User: The target is a collagen-like protein from Bacillus.

Target sequence: MSQANVPNITPNISLTREESVNLILSSIALQELGLAHIINAEGEKIQYALGLLTQSLSPPPTFDQLIQLNKSVQSTLQGAVETEIFLKAKLEAVLQEPTLTGPTGPQGPTGSAGPQGVTGPTGVCTCPCPVIGAFRYTVPGITGPVIAPNEILPYAPLGSSNTPGAFTITTNGCVMVNECGVYKIDVRVQSTENSTFCLSLNGGSPGSLQGGAVCNCGTIYISAFYNLNAGDVVCVYNCGVTSTTLLGAANQGDPISAQSVINFTQICPC

Starting binder: PSKSKIEEIKKSWKKELRKNIKNRQDMVKLFDRVIAGPIGGKNREFLIEVRDELKRIIKYLKKLVKQL

Modelled complex:
């Protein structure tokens, strides 16, 4: 009986910021998957044409048939590149979104142990242990990440045993030491291909710390001692000339382990 | 069709395939960065599946380039 309707010509769909980001990611992933299947189909057309050219079929394909196939393949592959540029830009924009890279939204009333002190720098480490830090790079999934030449490995803390306040992860995933000293630095990189990885100090050219290399699937070990000052930044990067895929598991179905680990152990304080 | 013309077509295919390989490798890298970040559970699984399919297709295209 009441006419108190408020007509909504366009419904307001209320999404949290996190829900909106997840919808955008799903859309990009679906479009990329569709594009990838189109590219695979073009590859199959090329394989078919290559089979005809090499198998001496009778009658052989005409020149006009080969030209028409080539035009079709070229047009589709070029269109795929154009679409990919757009999807890449969208995904890069999502990566800059604070919700994806920042803290979770406000928590409800939590019974969690008090938030005091746990996020800021701890004032004092009172344990008798030396300054230690362990950091890992892990990408879940059946296959590991591909690391291009000059690409830095983005580390994150490994567990809770790191000396509080002794290290900071930079925005690109390198490790900054906050306490001076002589450090033993141990790096493990598990790679699937011929690869060379190096340490860099403060963004400098490699030459201060040696790298390691592996032929075929294997593990690169780097172990060195460095005198580090507070504020020094250590990065691990692909210093080889080719991309490589890092290895998280040997067999399908195995648990995924870290593709790389870096450990710092302070041998001597300043 | 002459041998010279067939080789021009193969070279053209290699060029476009290499562009597409590079673009897919770049996209895999972006997916890896997103997957390593804070995202929801089932959405993470879906992104991993898509990323792994891209890797499969990259491997296939690299093999095709070698055959040409």
């Amino acid at each position: 009986m009441s006419q108190a309707n408020v007509p909504n010509i366009t419904p307001n769909i209320s999404l949290t910021r996190e829900e909106s980001v997840n919808l955008i990611l799903s859309s990009i992933a679906l479009q990329e998957l569709g594009l990838a299947h189109i590219i695979n189909a073009e590859g199959e057309k090329i394989q078919y044409a290559l089979g005809l050219l090499t198998q001496s079929l009778s009658p052989p394909p005409t020149f006009d048939q080969l030209i028409q196939l080539n035009k079709s393949v070229q047009s589709t592959l070029q269109g795929a590149v154009e679409t990919e540029i757009f999807l890449k830009a969208k995904l890069e924009a999502v990566l800059q979104e604070p919700t994806l890279t920042g803290p979770t939204g406000p928590q409800g009333p939590t019974g969690s142990a008090g938030p005091q002190g746990v996020t800021g720098p701890t004032g004092v480490c009172t344990c008798p242990c030396p300054v230690i830090g362990a950091f890992r790079y892990t990408v879940p999934g059946i296959t590991g990440p591909v690391i291009a030449p000059n690409e830095i490995l983005p580390y994150a803390p490994l567990g809770s045993s790191n000396t509080p306040g002794a290290f900071t992860i930079t925005t690109n995933g390198c490790v900054m030491v906050n306490e001076c000293g002589v450090y033993k630095i141990d790096v493990r990189v598990q790679s699937t291909e011929n690869s060379t990885f190096c340490l860099s100090l403060n963004g400098g050219s490699p030459g201060s710390l040696q790298g390691g290399a592996v032929c075929n699937c294997g593990t690169i070990y780097i172990s060195a001692f460095y005198n580090l000052n507070a504020g020094d930044v250590v990065c691990v990067y692909n210093c080889g000339v080719t991309s490589t895929t890092l290895l998280g598991a040997a067999n399908q179905g195995d648990p995924i382990s870290a593709q790389s680990v870096i450990n710092f152990t302070q041998i001597c304080p300043c | 069709p002459s041998k010279s013309k067939i080789e021009e077509i193969k070279k053209s295919w290699k060029k476009e395939l290499r562009k597409n390989i590079k673009n897919r490798q770049d996209m895999v890298k972006l997916f890896d960065r997103v997957i390593a970040g804070p995202i929801g559970g089932k959405n993470r699984e879906f992104l991993i599946e898509v990323r792994d399919e891209l890797k499969r297709i990259i491997k296939y295209l690299k093999k095709l380039v070698k055959q040409l």

Model: Every structure and every effect on binding here comes from computational prediction, not measurement.

User: What do the binder mutations Leu17Arg and Leu64Ile do together?

Model: The pair is predicted to be very damaging, so the starting binder remains the working design. Leu17, in the binder's first helix, rests against target Ile46, while Leu64, in the second, meets target Gly43, Ile46 and Gln47. The mutant cannot be placed reliably on the target. A charge beside nonpolar Ile46 is a plausible cause, but neither mutation is tested alone.

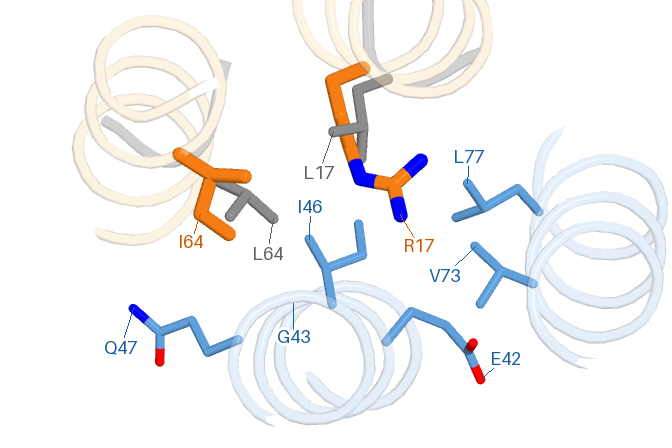
Leu17Arg and Leu64Ile near target Gly43, Ile46, Gln47 and Leu77, with old side chains gray, new ones orange and target residues blue. Throughout, dashed lines are the polar contacts of just the one model drawn; the text goes by what most predictions agree on, which may be fewer bonds.

User: What about Asn23Leu?

Model: It is predicted to be helpful and enters the working design. In the first helix, Asn23 touches target Glu84; leucine keeps that contact and adds Val81 and Ile85. A nonpolar side chain probably suits these hydrophobic neighbours better than an amide does. The gain comes even though binder Arg24 loses its salt bridge to target Glu32.

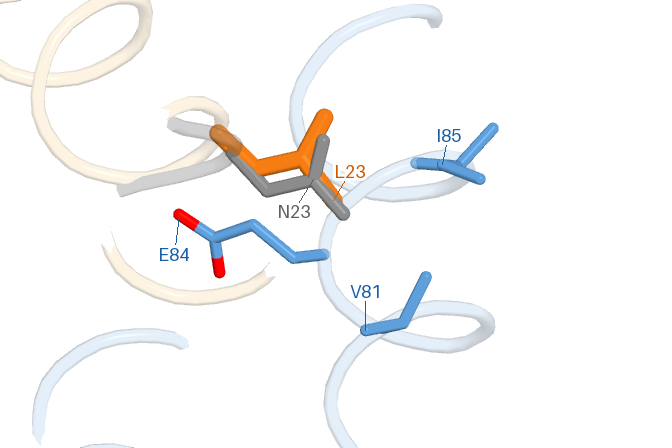
Asn23Leu beside target Val81, Glu84 and Ile85.

User: And Asn20Tyr with Arg33Ser?

Model: This step is predicted to be strongly harmful and is dropped. Both positions lie in the first helix. Tyr20 trades a hydrogen bond to the backbone of target Leu77 for packing against Ile39, Ala80, Val81 and Glu84. Ser33 has no lasting contact, whereas arginine reaches target Leu95, Pro154 and Asn172 and hydrogen-bonds to the backbone of Thr170 and Thr171. Either the ring's bulk or the loss of arginine's reach could be responsible.

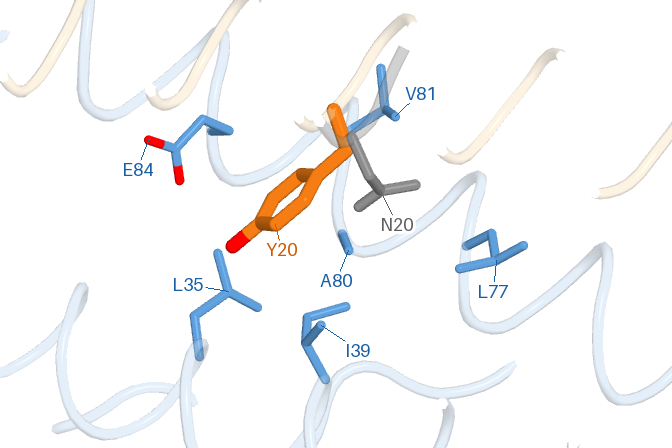
Asn20Tyr among target Ile39, Leu77, Ala80, Val81 and Glu84.

User: How does Trp13Leu fare?

Model: It is predicted to be tolerated, with no real gain, so tryptophan stays. From the first helix, Trp13 lies against target Ile46, Ala49, Leu53 and Val73 and hydrogen-bonds to Asn70. Leucine meets only Val73 and Gln74, which suggests that a smaller hydrophobic group can suffice if it still packs against the target.

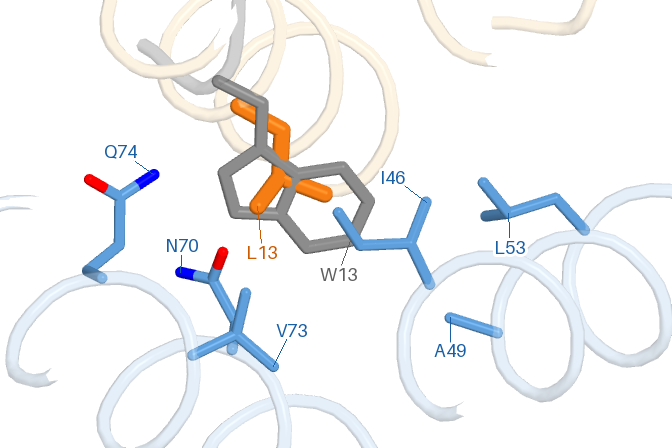
Trp13Leu with target Ile46, Ala49, Leu53, Asn70, Val73 and Gln74.

User: What happens with Ile6Leu?

Model: The swap is predicted to be harmless but brings no benefit and is not kept. Near the start of the first helix, either side chain touches target Leu53, as might be expected from their similar size and hydrophobicity.

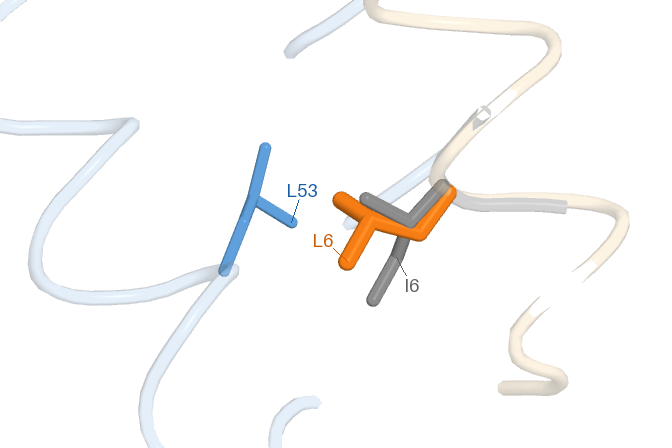
Ile6Leu next to target Leu53.

User: And Leu54Phe?

Model: Phenylalanine is predicted to be highly damaging here, and leucine is retained. Leu54, in the second helix, contacts target Glu32, and the ring extends to Ala36 and Glu84 as well. Meanwhile binder Leu17 loses target Leu77, and binder Leu23 loses target Ile85. A bulky ring among acidic residues may shift the first helix off its hydrophobic partners.

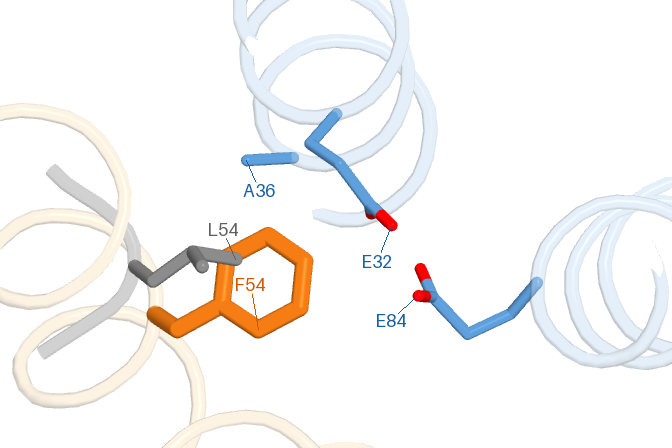
Leu54Phe near target Glu32, Ala36 and Glu84.

User: What does Ser12Tyr do?

Model: It is predicted to be harmful and is left out. Ser12, in the first helix, hydrogen-bonds to target Gln74 through both its backbone and its side chain. Tyrosine instead leans on Gln74 and bonds to Gln78, while binder Asn20 loses its bond to the backbone of target Leu77. The short serine probably allows a closer polar fit.

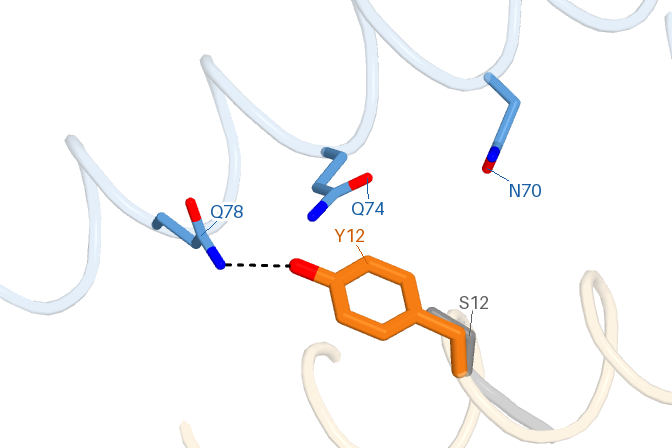
Ser12Tyr alongside target Asn70, Gln74 and Gln78.

User: What about Leu23Met?

Model: This mutation is predicted to be damaging, so Leu23 remains. Methionine still touches target Glu84 and Ile85 but, like the original asparagine, misses Val81. Hydrophobicity alone seems insufficient, and leucine's branched shape may cover this patch better.

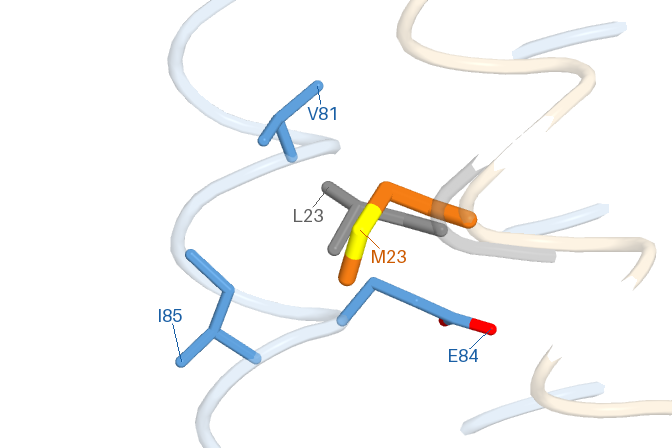
Leu23Met with target Val81, Glu84 and Ile85.

User: How about Leu47Tyr?

Model: Tyrosine is predicted to be advantageous and joins the working design. Leu47, in the second helix, only grazes target Leu25 and Ala29. Tyr47 settles against both and hydrogen-bonds to the backbone and side chain of target Ser26. Ile39 in the binder's loop also gains contact with target Val21, Leu25 and Leu95. The ring plausibly fills spare room while bringing its hydroxyl to a polar partner.

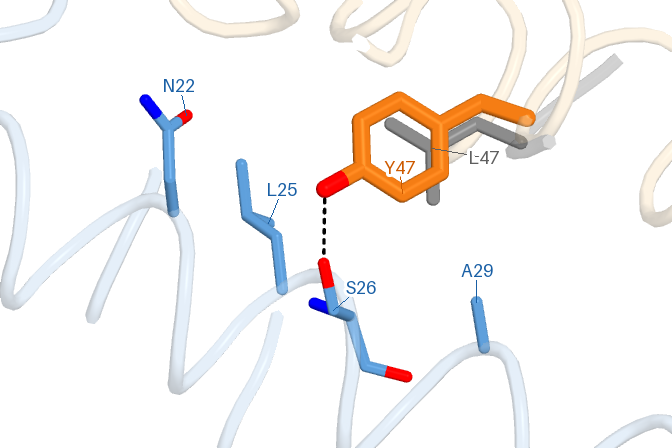
Leu47Tyr beside target Asn22, Leu25, Ser26 and Ala29.

User: And Lys5Asp?

Model: The charge reversal is predicted to be neutral and is not carried forward. In the working design, this first-helix position makes no consistent target contact with either side chain, which probably explains the indifference.

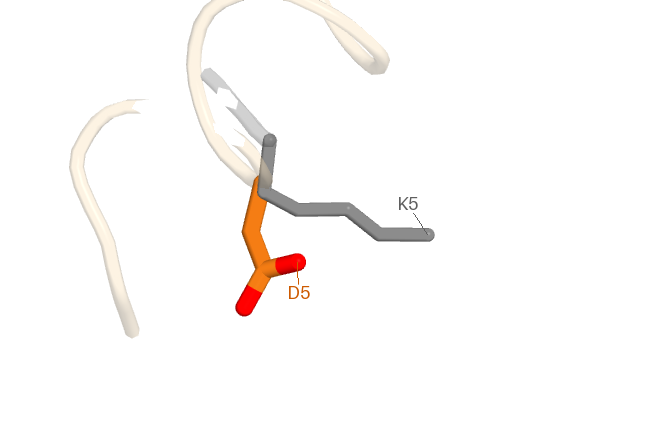
Lys5Asp, with no target residue close enough to be drawn.

User: What do Asn20Leu and Lys42Glu do together?

Model: They are predicted to be helpful, and both are kept. Leu20 gives up asparagine's bond to the backbone of target Leu77 and nestles against the nonpolar Ile39, Ala80 and Val81. Binder Arg24 also regains its salt bridge to target Glu32. Position 42, in the loop, has no stable target contact before or after, so leucine is the likelier contributor, though this step does not isolate it. Tyr20 reaches the same patch in a pair that fares much worse, so side-chain size or the accompanying mutation presumably matters.

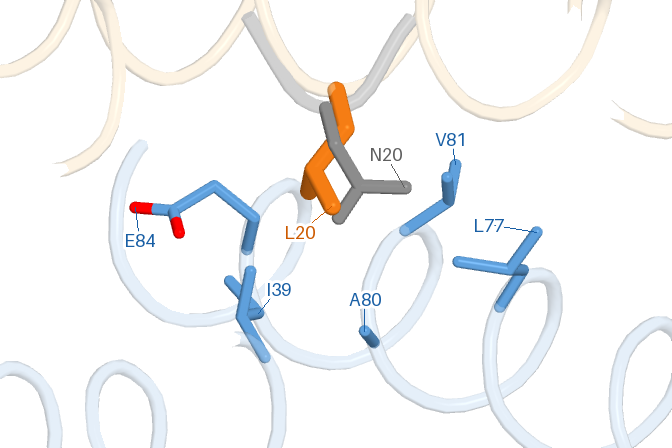
Asn20Leu among target Ile39, Leu77, Ala80 and Val81.

User: What about Glu8Lys with Ile57Thr?

Model: The pair is predicted to be harmless but no better, and neither is adopted. Position 8, in the first helix, holds no steady contact either way. In the second helix, Ile57 touches target Ala36 and Ile39, while the smaller, more polar threonine keeps only Ala36. That loss appears affordable in this combination.

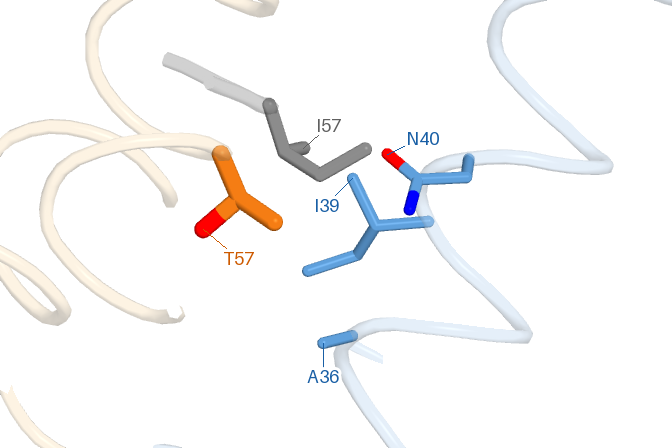
Ile57Thr near target Ala36, Ile39 and Asn40.

User: And Phe31Tyr with Leu64Gly?

Model: Together they are predicted to be severely harmful, and both are discarded. In the first helix, Tyr31 preserves phenylalanine's contacts with target Ala29 and Leu91 and adds a hydrogen bond to the Ala29 backbone. Gly64 loses leucine's packing against target Gly43 and Gln47, and glycine also tends to destabilize helices. That makes it a reasonable suspect, but a cost from burying the tyrosine hydroxyl cannot be excluded.

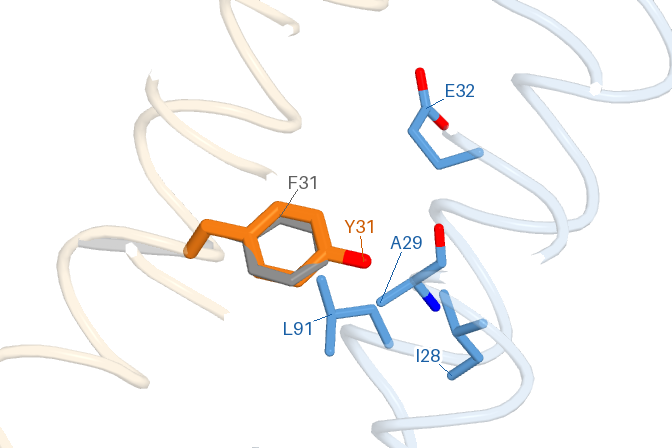
Phe31Tyr near target Ala29, Glu32 and Leu91, with the old binder laid onto the new pose.

User: How does Leu30Phe fare?

Model: It is predicted to be very damaging, so leucine stays. Leu30, in the first helix, sits against target Leu91, Glu92 and Leu95. Phenylalanine keeps these and adds Lys88, while binder Arg33 loses target Leu95. The ring may be too bulky, but the contacts alone do not explain so large a drop.

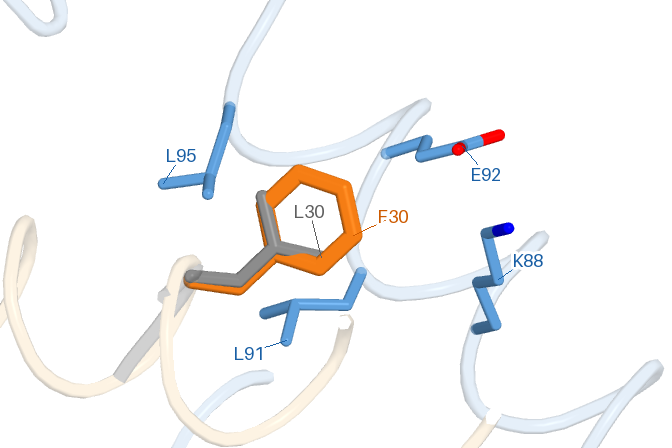
Leu30Phe with target Lys88, Leu91, Glu92 and Leu95, the old binder overlaid on the new pose.

User: What happens with Glu53Tyr?

Model: The mutation is predicted to be harmful and is set aside. Either side chain at this second-helix position meets target Leu33 and Ala36. With tyrosine, however, binder Ile57 loses target Ala36 and Ile39, and binder Leu17 loses target Ile46. The ring may disturb packing elsewhere without finding new partners of its own.

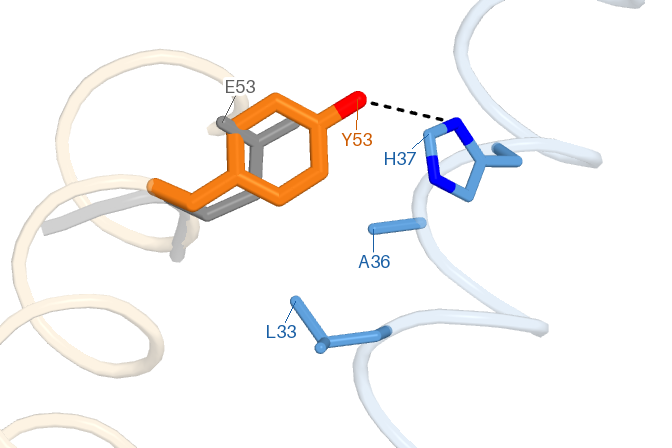
Glu53Tyr beside target Leu33, Ala36 and His37, with the old binder superimposed on the new pose.

User: And Trp13Val?

Model: Valine is predicted to be highly damaging, and Trp13 is retained. Tryptophan now packs against target Ile46, Ala49, Val73 and Gln74 and hydrogen-bonds to Asn70, whereas valine merely brushes that surface. Since leucine is tolerated in an earlier working design, the missing ring and hydrogen bond are unlikely to be the whole cause. Valine is probably too short, and it also favors helices less.

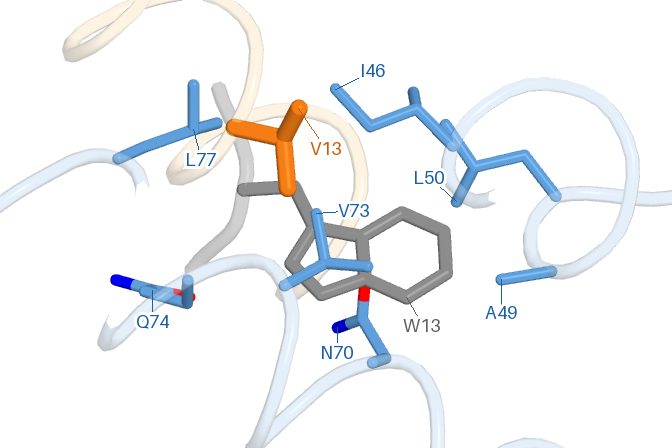
Trp13Val among target Ile46, Ala49, Asn70, Val73 and Gln74.

User: Which design comes out best overall?

Model: The one carrying Asn20Leu, Asn23Leu, Lys42Glu and Leu47Tyr, whose predicted binding is far better than the starting binder's.

Its sequence: PSKSKIEEIKKSWKKELRKLIKLRQDMVKLFDRVIAGPIGGENREFYIEVRDELKRIIKYLKKLVKQL

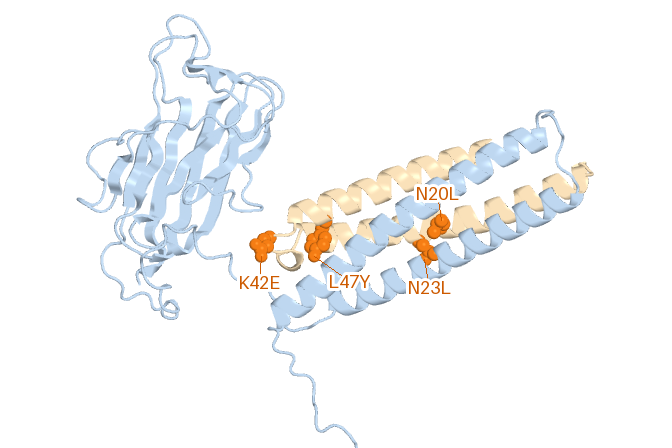
The whole final complex, with the target pale blue, the binder pale orange and side chains that differ from the start as orange spheres.

User: What does this target want from a binder?

Model: The predictions favor hydrophobic side chains sized to fit along the target's helices. Leucine suits binder position 23, against target Val81 and Ile85, and probably position 20, against target Ile39, Ala80 and Val81. Position 47 favors tyrosine, which combines packing on target Leu25 and Ala29 with hydrogen bonds to Ser26. Position 13 needs the reach of tryptophan or leucine. Polar contacts accompany this packing: binder Ser12 bonds to target Gln74, and the untested Arg24 and Asp26 form modelled salt bridges, the former with target Glu32 and Glu84 and the latter with Lys88.

The predictions disfavor the aromatic replacements tried at binder positions 12, 30, 53 and 54, along with methionine at 23 and valine at 13. They also support keeping Leu17, Arg33 and Leu64, though only through paired mutations. Positions 5, 6, 8 and 57 appear more forgiving.